A histidine on one helix of this archaeal PIN domain-containing protein marks the site considered here. Leucines and a valine lie nearby, and the surrounding loops offer backbone groups, a glutamine and two aspartates. The binder was an 87-residue helical minibinder. All structures and effects described came from a prediction model and may not reflect real binding.

Target sequence: MPAVDTEALFAFNPKDSKHEQVIELLKRQSDVIAPDTALLEFQIVVRNRRRKATEVRKAMLALREALARYEVKEASTLTSSVLVHQCELEEEYELSYFDSLVAASALALDQKIISDDEAFDRIPDLERVPLSKS

Starting binder: SSAEVERRRKELRAVLREYRQNGGSAEVQRRLREALRRLLEALAEAVEDPEAKRRLERRASWAAAVNPEYVESQYRNLAERYGLPVD

Predicted starting complex, target first:
Amino acid sequence: MPAVDTEALFAFNPKDSKHEQVIELLKRQSDVIAPDTALLEFQIVVRNRRRKATEVRKAMLALREALARYEVKEASTLTSSVLVHQCELEEEYELSYFDSLVAASALALDQKIISDDEAFDRIPDLERVPLSKS
Amino acid sequence: SSAEVERRRKELRAVLREYRQNGGSAEVQRRLREALRRLLEALAEAVEDPEAKRRLERRASWAAAVNPEYVESQYRNLAERYGLPVD
């Protein structure tokens, strides 16, 4: 049951360059999970591009519809224990704040992450499933 | 030891059954994560490979972060990797 990172969430948009890749992966992979930490980063990125809450709301509604369409479940992972683990991952593997946070979420779930970011390969207990075939 | 691993495996499976049958009170969820931690520690003591031992000890240290709904899945991954009964 792999977790998507934030990049994979953006790929649900048909205009995203990785859209066909994520859709094809979802045909092969059941039980895909959207962790709350990736959803939070998604909104932060959208907020940085759009200043009005109404426009951010429209983007979040579109994402929610896409998650439902592809039967992607949401998981709550944002706990103090995950936040402690995030700090350890950031320090030990020199990951960015949000990469380490999403990694801590994935480790709290099924220890698998859908991402083209090779930085996740630094974490031995985390299996990365690329969106790109190579 | 192998006997300690089997004891902790049975304890975890018992709490998993309780979790599935009764939902997840905070008490059952805490017991579930604790049982996972103890299984990981027992596995760490049983493996000879120093790298595998370190990884299992590290996983045990953050077992409290594991989402209770995913403890069964994490057990199945451990069972496959370390040759435990899946039940």
């Amino acid at each position: 049951m792999p977790a998507v990172d934030t990049e994979a969430l953006f790929a649900f948009n048909p205009k995203d360059s990785k859209h066909e890749q994520v859709i094809e992966l979802l045909k092969r992979q059941s039980d895909v999970i959207a962790p709350d930490t990736a959803l939070l980063e998604f909104q932060i990125v959208v907020r940085n591009r759009r200043r009005k809450a109404t426009e951010v709301r429209k983007a979040m509604l579109a994402l929610r519809e896409a998650l439902a369409r592809y039967e992607v479940k949401e998981a709550s992972t944002l706990t103090s224990s995950v936040l402690v683990h995030q700090c350890e991952l950031e320090e030990e593997y020199e990951l960015s704040y949000f990469d380490s946070l999403v990694a801590a979420s994935a480790l709290a779930l099924d220890q698998k992450i859908i991402s083209d970011d090779e930085a996740f390969d630094r974490i031995p207990d985390l299996e990365r499933v690329p969106l790109s075939k190579s | 030891s192998s006997a300690e691993v089997e004891r902790r495996r049975k304890e975890l499976r018992a709490v998993l059954r309780e979790y599935r049958q009764n939902g997840g009170s905070a008490e059952v969820q805490r017991r579930l994560r604790e049982a996972l931690r103890r299984l990981l520690e027992a596995l760490a003591e049983a493996v000879e490979d120093p790298e595998a031992k370190r990884r299992l000890e590290r996983r045990a240290s953050w077992a409290a972060a594991v989402n209770p709904e995913y403890v069964e899945s994490q057990y199945r991954n451990l069972a496959e990797r370390y040759g435990l009964p899946v039940d």

At the outset, the binder met the target through its third and fourth helices and the loop between them. Each step made one or more swaps in the parent sequence, meaning the best design so far, and was judged against it. Swapped residues always belong to the binder, and the partners they touch to the target.

The first step was R55E/N67G/Y70S/S73K. Arg55 had grazed the target's Pro124 and Asp125, while Asn67 hydrogen-bonded to the backbones of Ser76 and Ala108 and leaned on Leu109. Tyr70 had covered Met1, Ile33 and Leu109, and Ser73 had hydrogen-bonded to Asp110. As a variant of the parent sequence, this was predicted to be a much weaker binder, and it was dropped. No reliable pose emerged. Shrinking two neighboring contact residues may have removed too much support, but no single swap could be blamed.

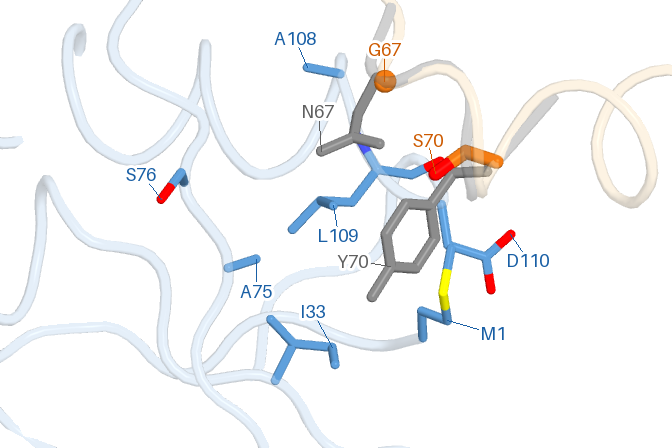
Y70S and N67G near the target's Met1, Ser76 and Leu109, with old side chains in gray, new ones in orange and target residues in blue. In every panel, a dashed line is a polar contact in that particular model; a bond that most other predictions lack is treated as absent in the text.

The next step, A52E/N67L/Y70A/R81K, revisited Asn67 and Tyr70, both resting on the target's Leu109, and changed two binder residues with no steady contact. This variant, set against the parent sequence, was modelled as a stronger binder and became the new parent. Leu67 kept the backbone bond to Ala108 and packed against it and the target's Thr77, while Ala70 still touched Met1 and Leu109. Glu52 and Lys81 stayed clear of the target. A leucine plausibly suited this largely nonpolar patch, though the gain belonged to the whole set.

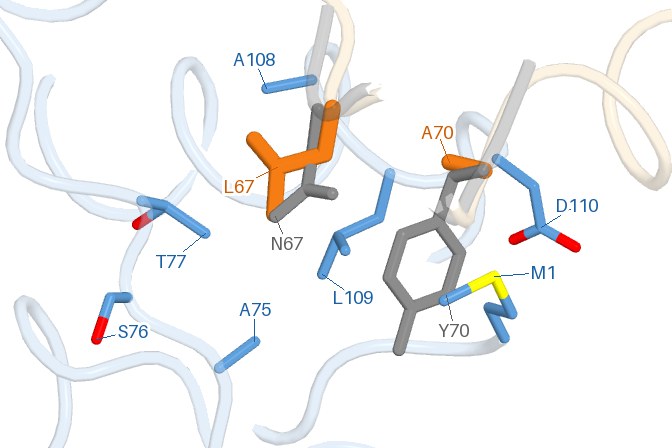
Y70A and N67L beside the target's Met1, Thr77, Ala108 and Leu109.

V66G/Q74S altered loop residue Val66, which had brushed the target's Leu107 and Ala108, and Gln74 in the fourth helix, which had bonded to the backbones of Leu107 and Leu109 and lain against Asp110. The pair likely made the binder looser than the parent sequence and was discarded. Ser74 retained only the Leu109 bond, and Gly66 merely skimmed Ala108. Shorter reach and a floppier loop may have outweighed new hydrogen bonds from the binder's Arg58 and Asn77.

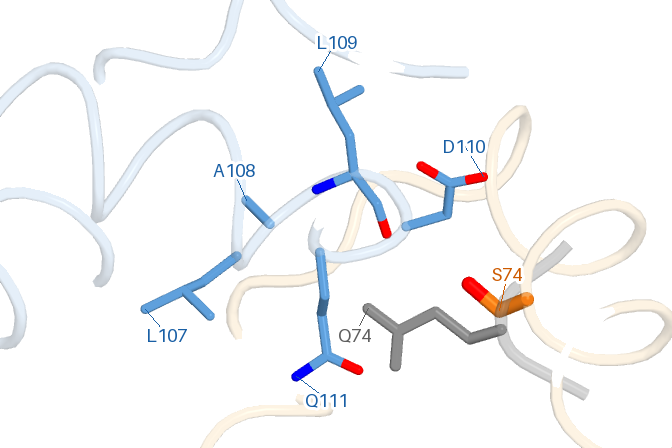
Q74S beside the target's loop from Leu107 to Gln111.

R55N replaced a third-helix arginine that only just reached the target's Pro124 and Asp125. The variant was expected to bind about as well as the parent sequence, which stayed. Asn55 settled against Pro124, suggesting that this peripheral position needed neither length nor positive charge.

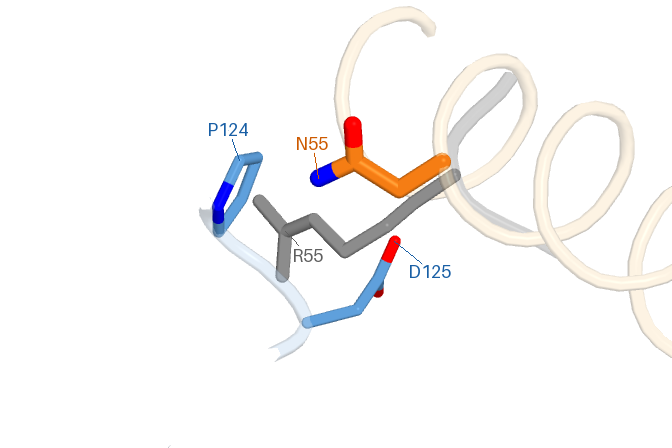
R55N next to the target's Pro124 and Asp125.

In A65T/V66T, threonines replaced Ala65, which had sat against the target's Ser81 and Val82, and Val66, with its faint contacts. Set against the parent sequence, this was computed to be an equivalent binder and was not adopted. Thr65 touched Ser81 but no longer Val82, Thr66 remained marginal, and the binder's Gln74 lost its bond to Leu107. Small polar side chains seemed tolerable here, but their hydroxyls found no partners on the target.

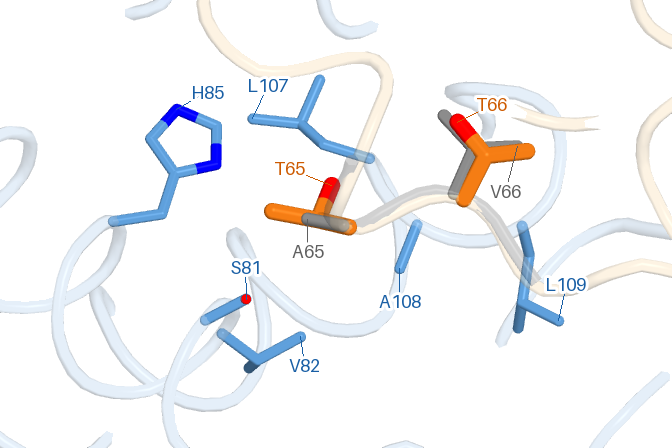
A65T and V66T facing the target's Ser81, Val82, Ala108 and Leu109.

R59S/A70I changed Arg59, which had hydrogen-bonded to the target's Gln111 and lain along Asp125, and Ala70, which had touched Met1 and Leu109. These swaps likely left the binder far looser than the parent sequence, and neither was kept. The model could not place the variant with confidence. Serine was probably too short to link Gln111 and Asp125, and a beta-branched isoleucine may have fitted poorly; either could have been responsible.

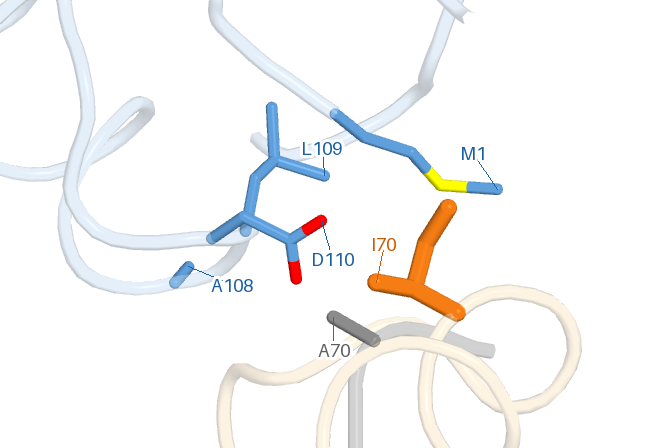
A70I near the target's Met1, Leu109 and Asp110.

A64Y/A65W put aromatic rings at the end of the third helix, where Ala64 had grazed the target's Ser81 and Ala65 had met Ser81 and Val82. As a variant of the parent sequence, it was a weaker binder in the prediction and was set aside. Tyr64 found no steady partner, while Trp65 packed on Ser81 and His85 and gave up Val82. The binder's Gln74 also lost its Leu107 bond. Bulk so close to the target's helix may have disturbed the fit.

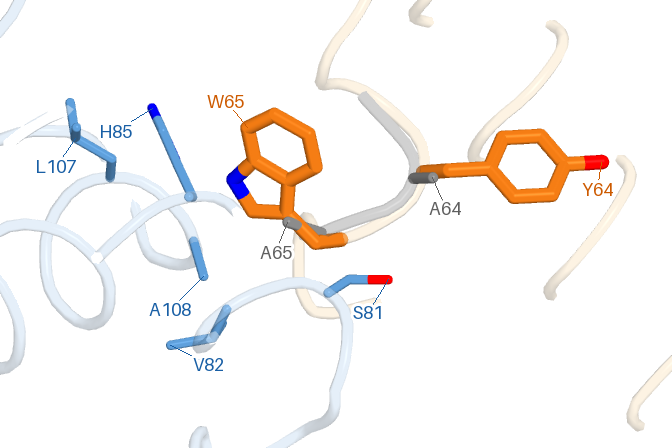
A65W and A64Y against the target's Ser81, Val82 and His85.

L40Y/A64D changed Leu40, a second-helix residue without steady target contact, and Ala64, at the fringe of the target's Ser81. Compared with the parent sequence, this variant was predicted to bind more strongly, and both swaps were carried forward. Tyr40 hydrogen-bonded to Gln111, and Asp64 to Ser81 and His85. The binder's Arg59 added a bond to the backbone of Asp125, although Gln74 lost its bond to Leu107. Both new residues apparently offered polar groups where the old ones had none, but their shares were not separated.

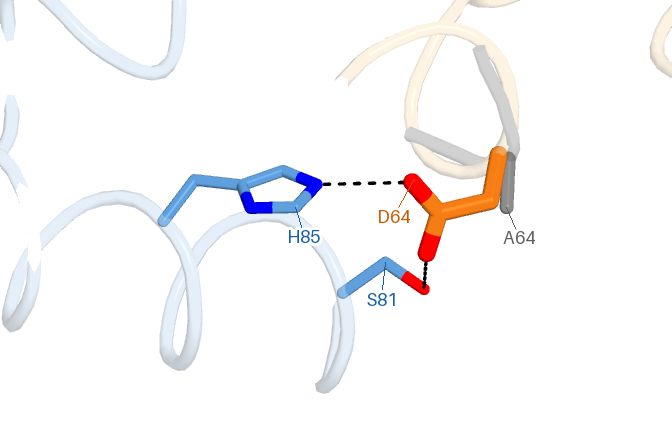
A64D beside the target's Ser81 and His85.

L67Y/A70P/S73G/N77E ran from the loop into the fourth helix. Leu67 had contacted the target's Thr77 and Ala108, Ala70 had touched Met1 and Leu109, Ser73 had met Met1 and bonded to Asp110, and Asn77 had bonded to the Asp110 backbone. The combination likely made the binder much looser than the parent sequence and was rejected. It had no dependable pose. Proline and glycine can unsettle a helix, and a glutamate near Asp110 invites repulsion, so several causes were plausible.

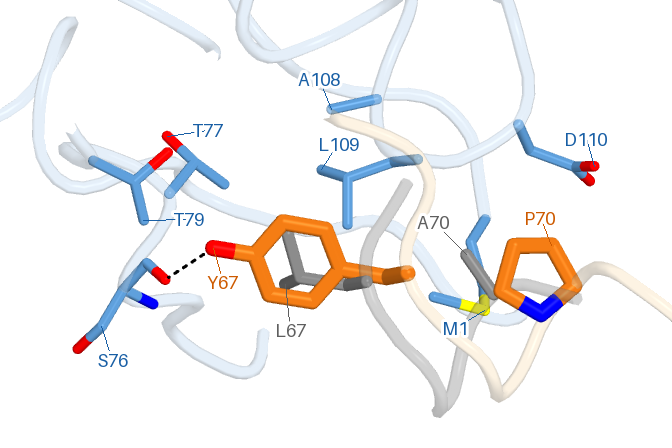
L67Y and A70P near the target's Met1, Thr77, Ala108 and Leu109.

V66N/L67H made the loop more polar. Val66 had skimmed the target's Leu107, Ala108 and Leu109, and Leu67 had packed on Thr77 while bonding to the Ala108 backbone. The variant was modelled as a weaker binder than the parent sequence, which was retained. Asn66 stayed marginal, and His67 kept the backbone bond but traded Thr77 for Leu109. Farther away, the binder's Arg58, Arg59 and Trp62 all lost contacts with Asp125, hinting that the loop influenced how the third helix sat.

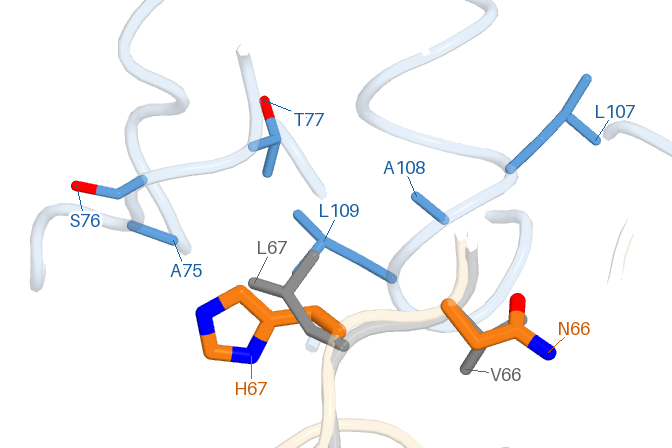
L67H and V66N beside the target's Thr77, Leu107, Ala108 and Leu109.

R33Q/S73A changed the binder's Arg33, which had no lasting target contact, and Ser73, which had touched the target's Met1 and hydrogen-bonded to Asp110. Against the parent sequence, this was expected to be an equivalent binder, so nothing was carried over. Gln33 made no contact, and Ala73 kept only Met1, while the binder's Gln74 regained its Leu107 bond. The serine's hydrogen bond thus appeared dispensable, perhaps because water could replace it.

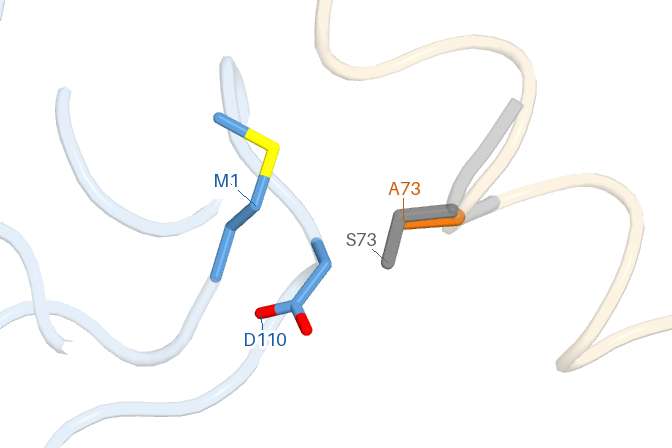
S73A between the target's Met1 and Asp110.

Y40R/D64K placed positive charges where Tyr40 had bonded to the target's Gln111 and Asp64 to Ser81 and His85. This likely made the binder far looser than the parent sequence, and the variant was abandoned. The prediction yielded no trustworthy complex. Lysine cannot accept hydrogen bonds as aspartate does and may have been unwelcome beside His85, although Arg40 could also have done the damage.

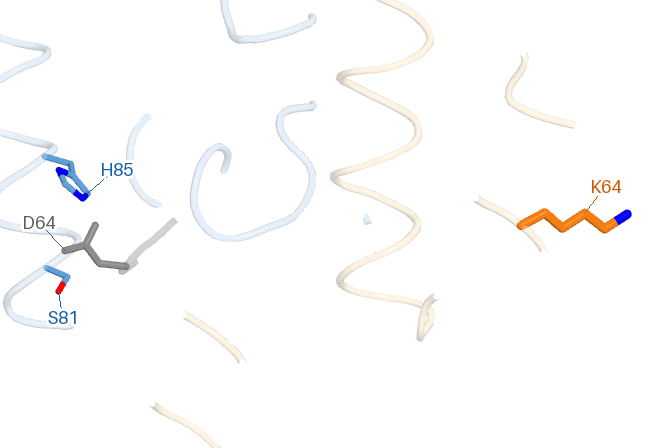
D64K near the target's Ser81 and His85, with the variant overlaid on the parent's pose.

D64N/A65F removed the charge from Asp64, the partner of the target's Ser81 and His85, and enlarged Ala65, which had rested on Ser81. As a variant of the parent sequence, it was computed to be a much weaker binder and was not kept. Asn64 lost steady contact, whereas Phe65 spread over Ser81, His85, Leu107 and Ala108. As with tryptophan earlier, the ring may have wedged the helices apart, a reminder that more contact need not mean a better fit.

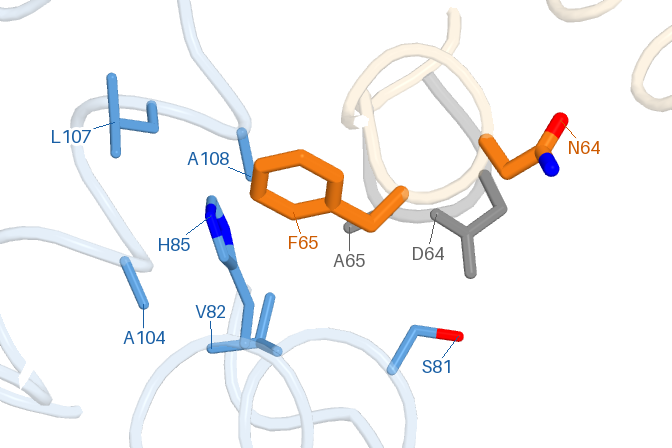
A65F and D64N among the target's Ser81, His85, Leu107 and Ala108.

R55H/D64N again replaced Asp64, with its bonds to the target's Ser81 and His85, this time along with Arg55, at the edge of Pro124 and Asp125. Set against the parent sequence, the variant was an equivalent binder in the model, and the parent stood. His55 packed on Pro124, Asn64 only brushed its former partners, and the binder's Arg58 and Gln74 gained hydrogen bonds. Unless those gains masked a loss, the aspartate was not essential, which pointed to Phe65 as the main trouble in the previous step.

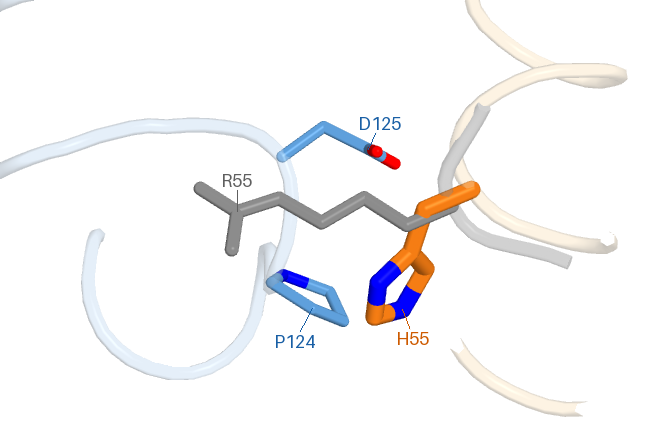
R55H next to the target's Pro124 and Asp125.

R59G/A65V/V66M/N77Y touched both contact helices and the loop. Arg59 had bonded to the target's Gln111 and the Asp125 backbone, Ala65 had met Ser81, Val66 had grazed Leu107 through Leu109, and Asn77 had bonded to the Asp110 backbone. Together the swaps likely made the binder much looser than the parent sequence, and all were dropped. No credible pose was found. Both variants lacking Arg59 had now ended this way, which suggested an anchoring role, though each carried other swaps.

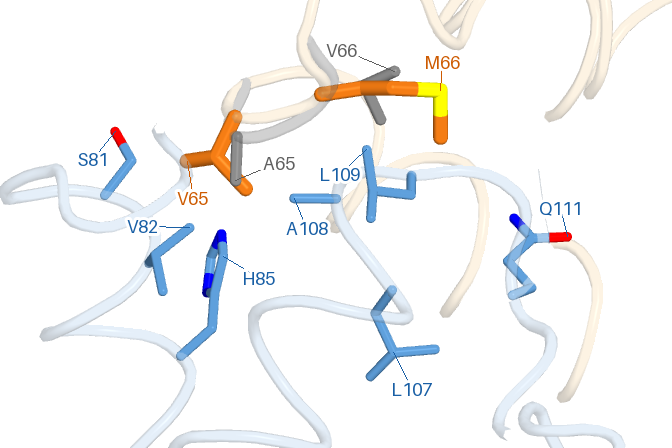
A65V and V66M near the target's Ser81, Val82, Leu107 and Ala108, with the variant overlaid on the parent's pose.

L67F/Q74G changed Leu67, which had contacted the target's Thr77 and Ala108, and Gln74, which had lain against Asp110 and bonded to Gln111 and the Leu109 backbone. The variant was predicted to be a far weaker binder than the parent sequence and was discarded. Phe67 kept the Ala108 bond and shifted onto Met1, Ala75 and Leu109, while Gly74 scarcely reached Asp110. The binder's Arg58 and Arg59 lost their polar links to Asp125. Losing the glutamine was a plausible cause, in line with the earlier serine variant, but the ring may have contributed.

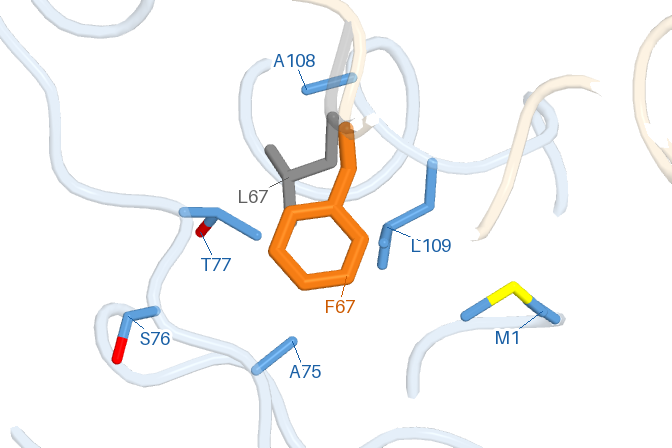
L67F among the target's Met1, Ala75, Thr77 and Leu109.

W62R/A70F changed Trp62, which had stretched from the third helix across the target's His85, Leu89, Leu107 and Asp125, and Ala70, on Met1 and Leu109. Measured in the model against the parent sequence, this was an equivalent binder, and it was not adopted. Arg62 gave up Leu89 but formed a salt bridge with Asp125, as the binder's Arg58 lost its own. Phe70 additionally reached the target's Ile33, while the binder's Ser73 lost packing on Met1 and Asp110. The two swaps could have been neutral or opposed.

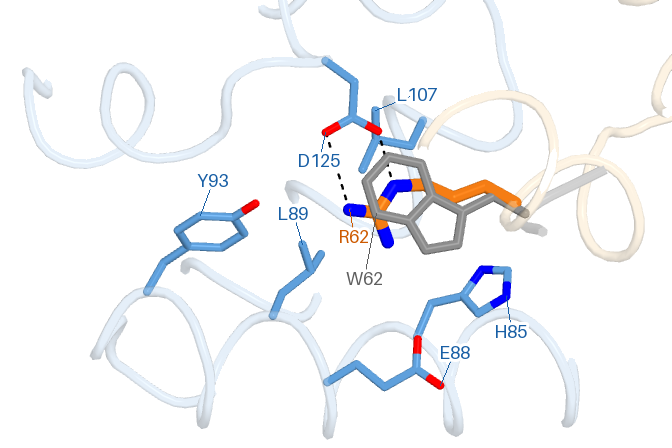
W62R amid the target's His85, Leu89, Leu107 and Asp125.

W62R was then made alone, replacing the same tryptophan over the target's His85, Leu89, Leu107 and Asp125. It likely made the binder tighter than the parent sequence, and the variant became the new parent. Arg62 packed on His85 and Leu107 and again took over the Asp125 salt bridge from the binder's Arg58, while Asp64 lost its bond to Ser81. Arginine probably suited this mixed surface by pairing a nonpolar stem with a charged tip. The comparison also implied that Phe70 had cancelled this benefit.

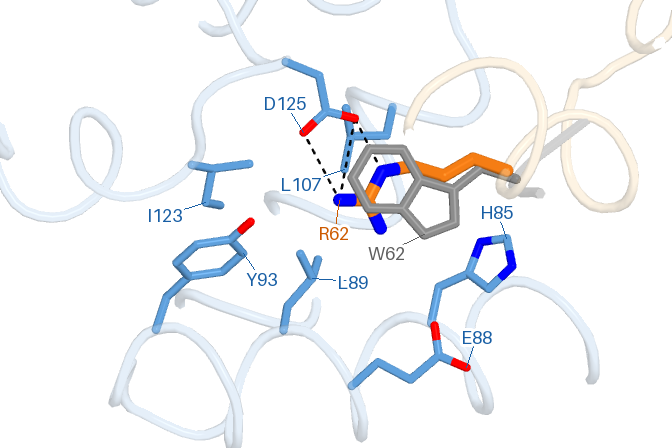
W62R with the target's His85, Leu107 and Asp125.

R55V/N77R changed Arg55, now resting on the target's Asp125, and Asn77, now only skimming Asp110 and Lys112. As a variant of the parent sequence, it was expected to be an equally effective binder, so the parent remained. Val55 still touched Asp125. Arg77 formed a salt bridge with Asp110, bonded to its backbone and to Gln111, and packed on Lys112, while the binder's Ser73 lost packing on Asp110. The contacts did not explain why so much new bonding brought no gain.

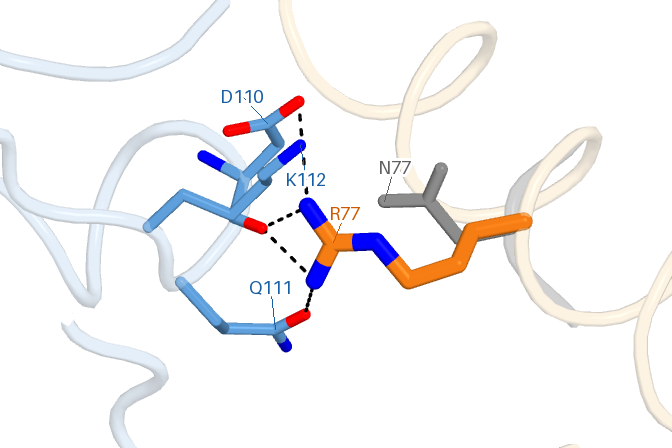
N77R beside the target's Asp110, Gln111 and Lys112.

The best design overall carried L40Y/A52E/W62R/A64D/N67L/Y70A/R81K. It had a confidently modelled interface and was predicted to bind far better than the starting design.

Final binder: SSAEVERRRKELRAVLREYRQNGGSAEVQRRLREALRRLYEALAEAVEDPEEKRRLERRASRADAVLPEAVESQYRNLAEKYGLPVD

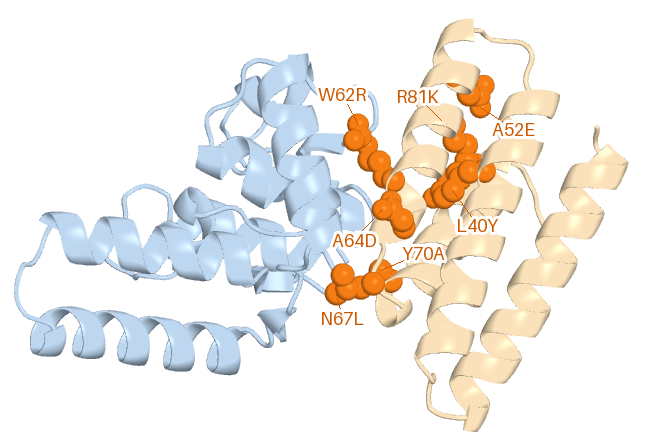
The final complex, with the target in pale blue, the binder in pale orange and side chains that differ from the start as orange spheres.

For this target, the predictions favored an arginine at binder position 62, lying over the target's His85 and Leu107 and pairing with Asp125. This was the only gain traced to a single swap. They also favored keeping Arg59 between the target's Gln111 and Asp125, and Gln74 along the loop from Leu109 to Gln111. Leucine at binder position 67 beside the target's Thr77, tyrosine at 40 toward Gln111 and aspartate at 64 toward His85 were favored as parts of combinations, with asparagine apparently tolerable at 64.

Small side chains fared best at binder position 65, against the target's Ser81 and Val82, and at 70, against Met1 and Leu109. Position 55 accepted varied residues, and extra polar contacts from 73 or 77 showed no clear benefit. The predictions argued against rings at 65 or 67, phenylalanine at 70, positive charges at 40 and 64 together, and shortening 59 or 74, though most of these warnings came from swaps made in combination.